Client: The target is the protein TonB: MKRNLPLIILLSSLVMGCTQHKTDMPRQLVKALPQYPAYAAANYIKGRVDVKFDIGADGTVTRIEFIRSEPHHLFDEQVVKAMAKWRFEKDRPCKGVKKTFIFSPSAP

The starting design is a 70-residue minibinder: QVVEEEEGEYSFATFSFPVGGRRRFLLFQVRPGESFREVLRRIRERVEREGRSARNSLVRFYRDPALLAQ

A model of the two together, with the target as the first chain:
């Protein structure tokens, strides 16, 4: 029996991202928290950052999309720098993973 | 666009661009022994493959001693 290989490939390649179920996500092996930006800490500025991110087959974060960033831009660089340090299980690429960061200053 | 230093050891790089009022980042880990020019080539190839516009884009390299120790 002959099959049209392009059609078979299309059916098997339609998975655009990983599932969001805990059992289907790669395990996180290295985690880092964003550093509080000095200006924001000194001025007691709270913040919230919502992202979607992709995990590559090498276990690193390959893409970050900022969905919400409040205040605008203020915390973004620290989020990027922290996520660049994250490591996940290799060979389990995953797209569109959601993460929220809450920045709350400590009172002395 | 700010890419000034060719010396030293970088840990990762980003290519960022606006999408609908939000900012999207592509991240690139610097491989052991990989030169600045090799990282730029990988960035260019990915940007071309994904059909990205260079308008309002930014390439940035980072030195992070914690990442270099991994």
């Amino acid at each position: 029996m002959k099959r049209n290989l392009p059609l078979i490939i299309l059916l098997s390649s339609l998975v655009m991202g990983c599932t969001q179920h805990k059992t289907d996500m790669p395990r996180q092996l290295v985690k880092a928290l964003p550093q509080y930006p000095a200006y924001a800490a000194a001025n007691y500025i709270k913040g919230r950052v919502d992202v979607k991110f992709d995990i590559g087959a090498d276990g690193t974060v390959t893409r970050i999309e900022f969905i919400r960033s409040e205040p605008h831009h203020l915390f973004d660089e620290q989020v990027v720098k922290a996520m660049a340090k994250w490591r996940f299980e290799k060979d389990r690429p995953c797209k569109g993973v959601k993460k929220t960061f809450i920045f709350s200053p400590s009172a002395p | 666009q700010v890419v000034e230093e060719e010396e030293g050891e970088y840990s990762f790089a980003t290519f960022s661009f606006p999408v609908g009022g939000r900012r999207r980042f592509l991240l690139f880990q610097v491989r052991p022994g990989e030169s600045f020019r090799e990282v730029l080539r990988r960035i260019r190839e990915r940007v071309e493959r994904e059909g990205r516009s260079a308008r309002n884009s930014l390439v940035r390299f980072y030195r992070d001693p914690a990442l270099l120790a991994q």

Where do they meet?

Consultant: The binder's second strand pairs with the target strand running from Thr62 to Ile67, and binder side chains reach over to the target helix bearing Glu77, Val80, Lys81 and Ala84. Every structure and outcome here is computed, not measured. Each round is compared with the template, the best design so far.

Client: What comes of F12H and R22D, in the binder's first and second strands?

Consultant: The pair comes out far behind in the prediction. Binder Phe12 rests against target Lys81 and Ala84, and binder Arg22 against target Ile67. The variant cannot be placed reliably, and neither replacement can be blamed alone.

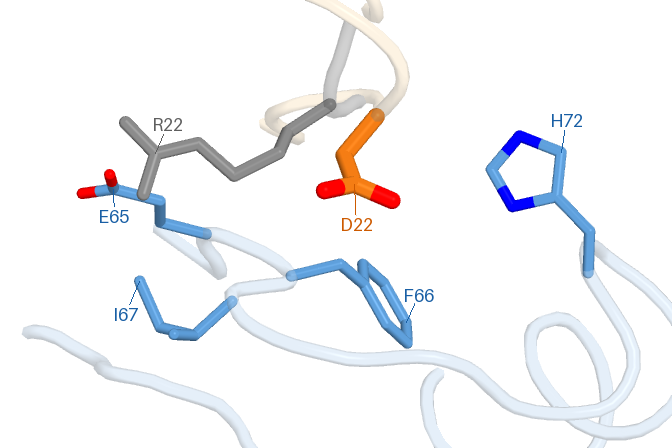
R22D near target Glu65, Phe66, Ile67 and His72, with the old side chain gray, the new one orange and target residues blue. Throughout, dashed lines are the polar contacts of just the one model drawn; the discussion ignores those that don't recur across predictions.

Client: And G21S, in a binder loop?

Consultant: It scores level with the template, which stays. Gly21 only grazes target His72 and serine makes no lasting contact, so little seems to be at stake.

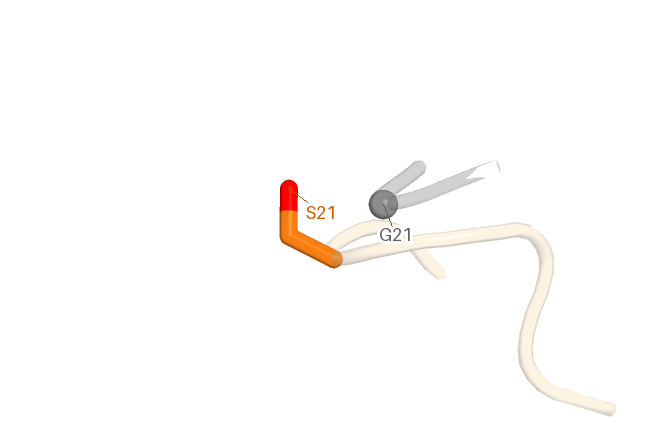
The binder's G21S replacement.

Client: What about Q29A, in the second strand?

Consultant: That is less likely to bind, by the model. Binder Gln29 lies against target Thr60 and hydrogen bonds to target Arg87 and the Ala84 backbone. Alanine merely brushes Thr60, so the lost bonds probably explain the drop.

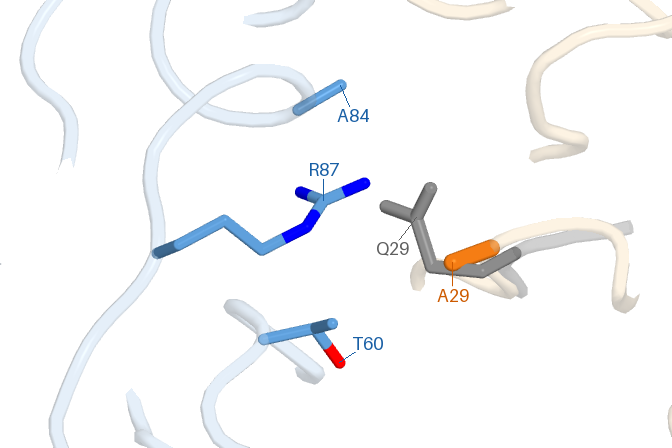
Q29A with target Thr60, Ala84 and Arg87.

Client: And a larger side chain there, Q29I?

Consultant: It scores far below the template. Isoleucine cannot supply glutamine's side-chain hydrogen bonds, but with no dependable pose, it is unclear why it fares worse than alanine.

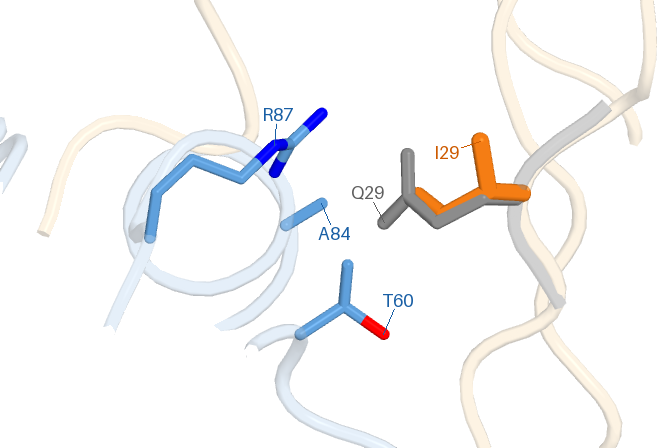
Q29I laid onto the template's pose, beside target Thr60, Ala84 and Arg87.

Client: How does L27Q, on the same strand, fare?

Consultant: By the model, it is much less likely to bind. Binder Leu27 nestles among target Val61, Thr62, Arg63, Ile64 and Ala84, its backbone bonded to that of Thr62. Glutamine holds no steady contact and the binder sits differently, suggesting that a polar amide suits this largely hydrophobic spot poorly.

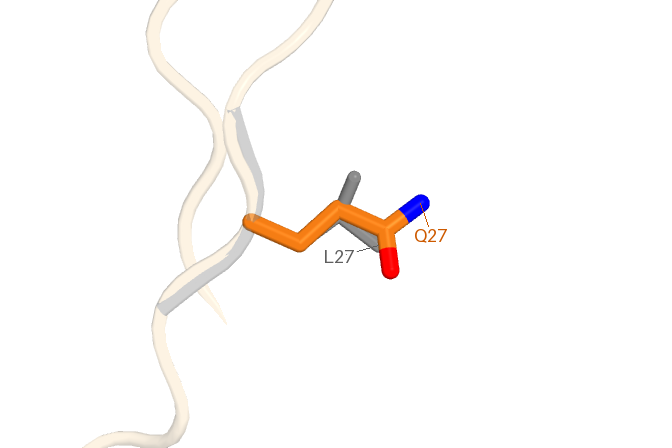
L27Q, with the old binder laid onto the new pose.

Client: What about V19E in the first strand, with F36R in the helix?

Consultant: Together they come out ahead in the prediction and give the new template. Neither position steadily touches the target, before or after, though binder Arg24 stops leaning on target Arg63. Charged side chains may suit these positions better than greasy ones, but the contacts don't settle the cause or which replacement matters.

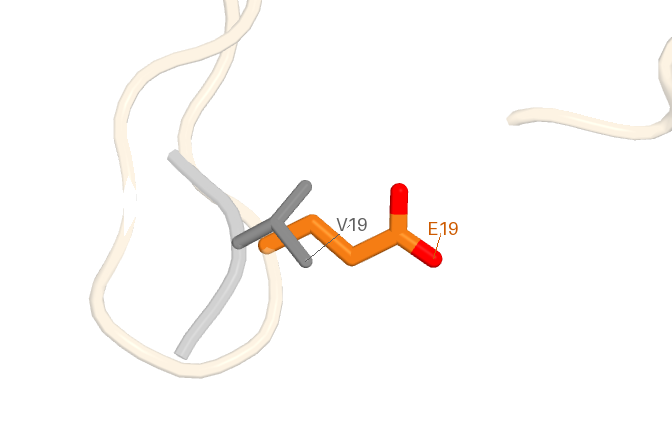
The binder's V19E replacement.

Client: And Y62A, in the third strand?

Consultant: It scores below the new template. Binder Tyr62 lies across Glu77 and Lys81 on the target helix, and alanine, apparently too short to reach, loses both contacts.

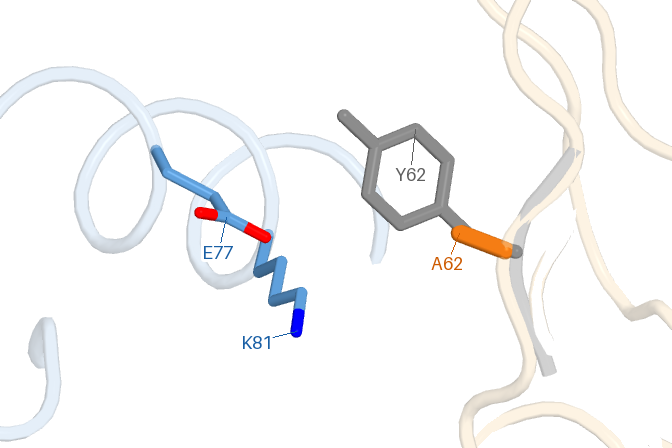
Y62A with target Glu77 and Lys81.

Client: What does Q29D do?

Consultant: It falls far behind in the prediction. Aspartate forms a salt bridge with target Arg87, but gives up glutamine's contact with target Thr60 and its bond to the Ala84 backbone. A shorter side chain with no hydrogen to donate seems a poor trade, even with a matching charge.

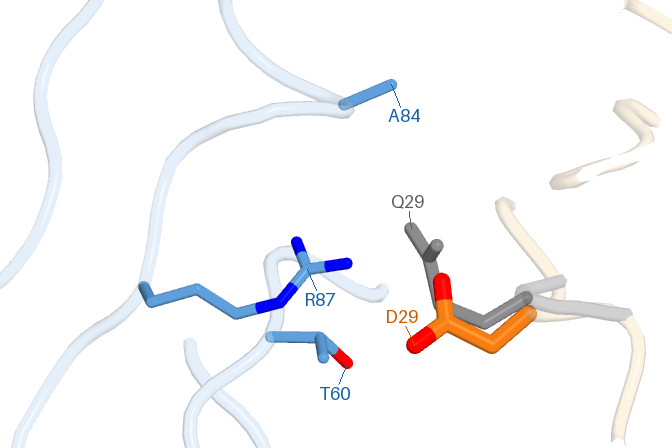
Q29D with target Thr60, Ala84 and Arg87.

Client: How about R23W with Q29V, both in the second strand?

Consultant: The model makes this variant less likely to bind. Binder Trp23 keeps arginine's backbone bond to target Phe66 and its contact with His73, but loses the salt bridge to target Asp76. Binder Val29 touches target Thr60 without glutamine's hydrogen bonds, and binder Leu27 slips off target Arg63. Either replacement could be responsible.

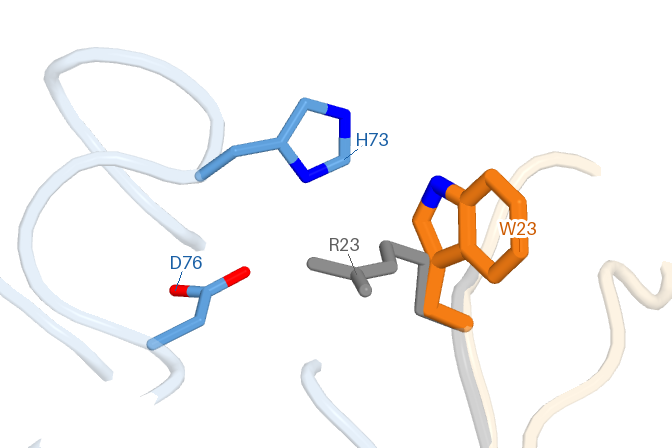
R23W with target His73 and Asp76.

Client: And the round with L27N?

Consultant: It scores far below the template. Asparagine keeps the backbone bond to target Thr62 and still touches Thr62 and Ile64, but loses Val61, Arg63 and Ala84. Binder Arg23 also loses its bridge to target Asp76. As with glutamine, the likely problem is a polar group where hydrophobic packing is needed.

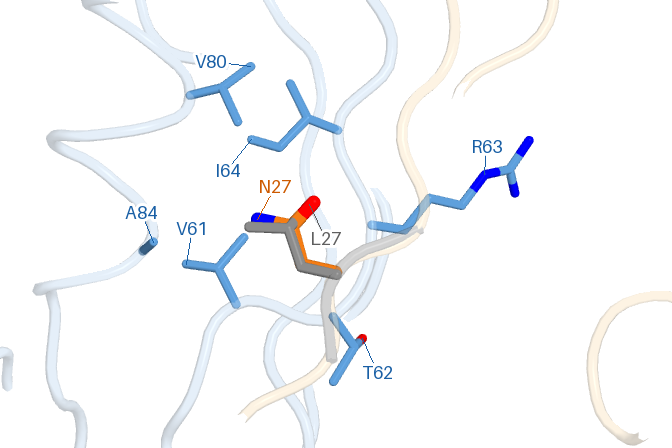
L27N among target Val61, Thr62, Arg63, Ile64, Val80 and Ala84.

Client: What if E19V restores the binder's valine, alongside Q29D?

Consultant: That comes out far behind in the prediction. Binder position 19 still has no steady contact, and Asp29 again has only its bridge to target Arg87. Binder Arg24 regains target Arg63, but binder Arg22 loses its bridge to target Glu65, and binder Arg23 its bonds to target Phe66 and Asp76. Q29D alone causes a large drop, so it could account for this one.

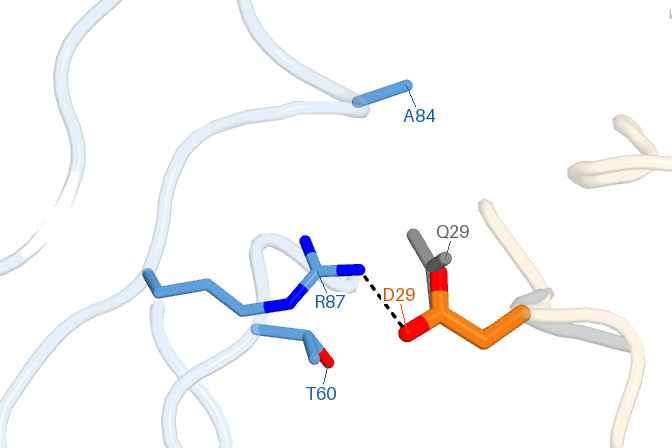
Q29D in the double variant, near target Thr60, Ala84 and Arg87.

Client: And F25V in the second strand, with R46T in the helix?

Consultant: The prediction is about even, so the template stays. Binder Val25 keeps the backbone bond to target Ile64 and the contact with Phe66, but no longer reaches Val80. Binder Thr46 loses arginine's packing and hydrogen bond at target Thr62. Meanwhile binder Glu50 bridges to target Arg63, binder Arg24 is no longer near that positive charge, and binder Arg23 trades packing against target His73 for Phe66. Gains and losses may cancel.

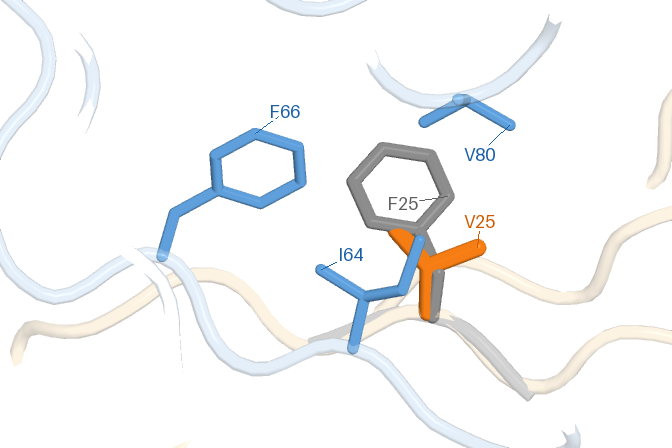
F25V with target Ile64, Phe66 and Val80.

Client: What about R46Y alone?

Consultant: It is much less likely to bind, by the model. Tyrosine loses arginine's hold on target Thr62, binder Asp64 loses its bridge to target Lys85, and binder Arg52 no longer neighbours target Arg63. Since threonine also gives up Thr62 in a variant that scores level, the ring's bulk or a lack of compensating changes may be the trouble.

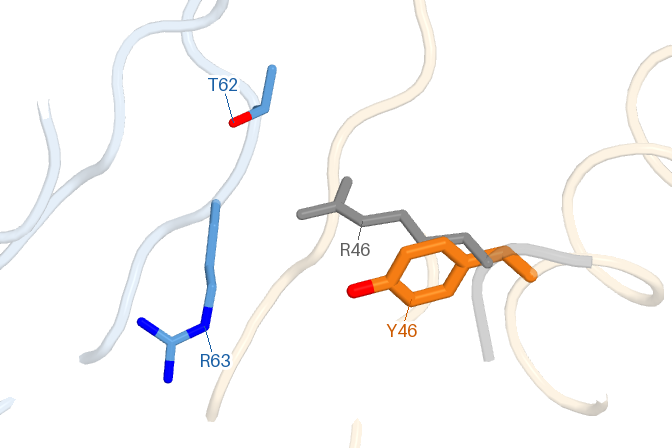
R46Y with target Thr62 and Arg63.

Client: How does R52I, in a binder loop, turn out?

Consultant: It scores above the template and takes its place. Binder Arg52 sits close to target Arg63, positive beside positive, whereas isoleucine has no steady target contact. Relief of that repulsion is the likely benefit, even though the bridge from binder Asp64 to target Lys85 goes.

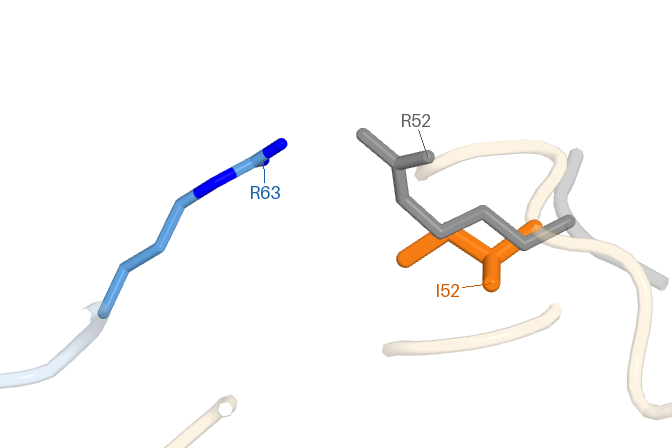
R52I with target Arg63.

Client: And R22F, in the second strand?

Consultant: The prediction puts it behind. Binder Arg22 lies along target Glu65 and Ile67, forming a salt bridge with Glu65. Phenylalanine instead touches target Phe66, Ile67, Arg68, Ser69 and His72, while the pose shifts and binder Arg23 loses target His73 and Asp76. The broader packing apparently fails to repay the lost charge pairs.

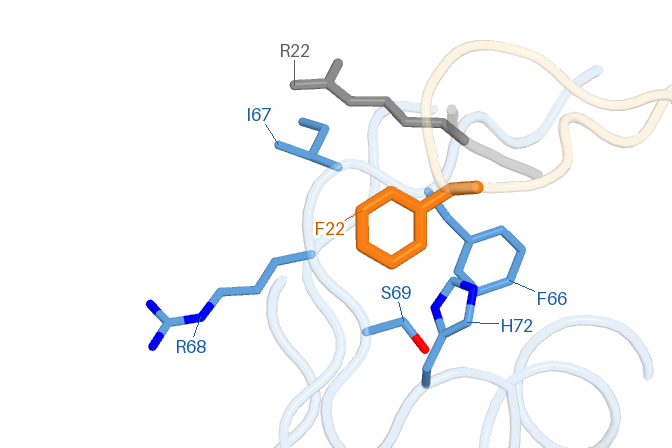
R22F, with the old binder laid onto the new pose, near target Phe66, Ile67, Arg68, Ser69 and His72.

Client: What happens with Q29P?

Consultant: It scores below the template. Proline still meets target Thr60, but lacks the hydrogen bonds to Ala84 and Arg87. A new hydrogen bond from binder Arg23 to target His73 seems not to compensate.

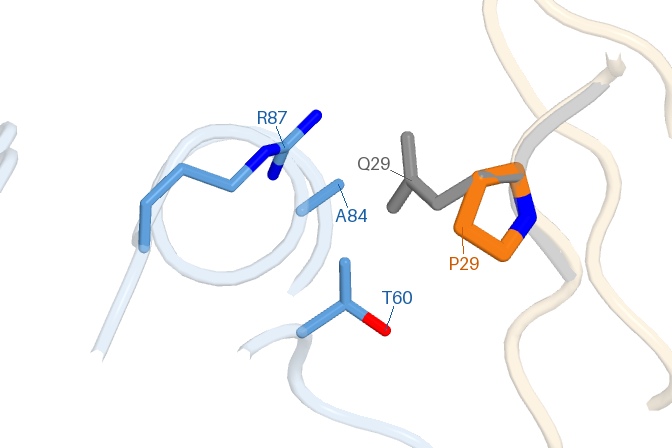
Q29P with target Thr60, Ala84 and Arg87.

Client: And R22M with L27W?

Consultant: By the model, the pair is far less likely to bind. No trustworthy pose emerges. Methionine cannot form arginine's bridge to target Glu65, and tryptophan may overfill leucine's niche by target Ile64 and Ala84, but their effects cannot be separated.

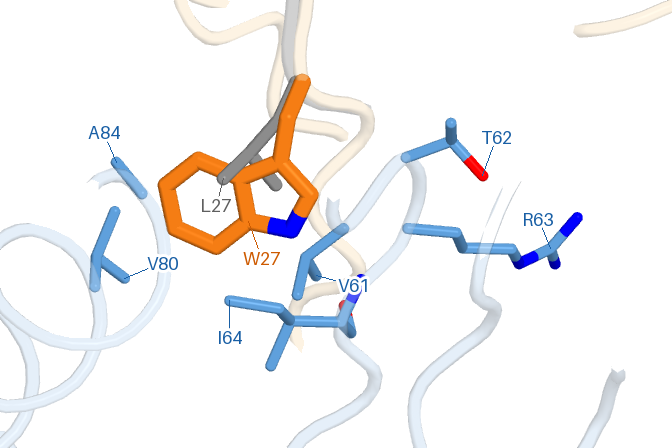
L27W laid onto the template's pose, among target Val61, Thr62, Arg63, Ile64, Val80 and Ala84.

Client: Which design is best overall?

Consultant: The one carrying V19E, F36R and R52I, which scores far above the start and has a confidently predicted interface: QVVEEEEGEYSFATFSFPEGGRRRFLLFQVRPGESRREVLRRIRERVEREGISARNSLVRFYRDPALLAQ

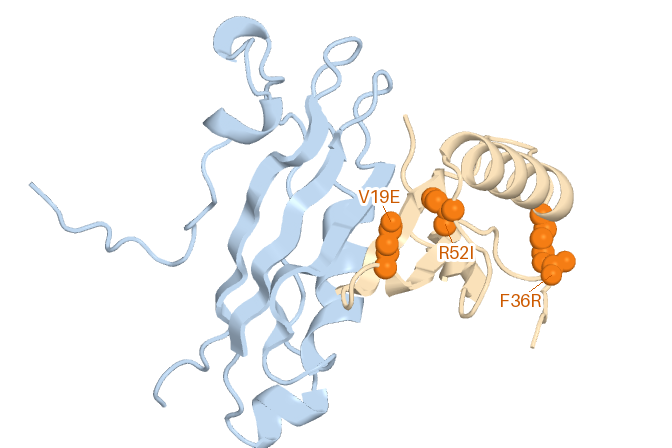
The final complex, with the target pale blue, the binder pale orange and side chains that differ from the start as orange spheres.

Client: So what does this target want from a binder?

Consultant: The predictions favor a strand whose backbone pairs with target Thr62, Ile64 and Phe66. On it, they favor leucine at binder position 27, filling the hydrophobic niche, and glutamine at 29, bonding to target Ala84 and Arg87. Binder Tyr62 should cover the target helix. Binder Arg22 and Arg23 appear useful opposite target Glu65 and Asp76, though Arg23 is never changed alone. Binder positions 25 and 46 tolerate valine and threonine together, and away from the interface, Glu19 and Arg36 are favored as a pair.

On the binder, the predictions argue against polar amides at 27, side chains at 29 that forfeit glutamine's hydrogen bonds, phenylalanine at 22, tyrosine at 46, and arginine at 52, where it faces target Arg63.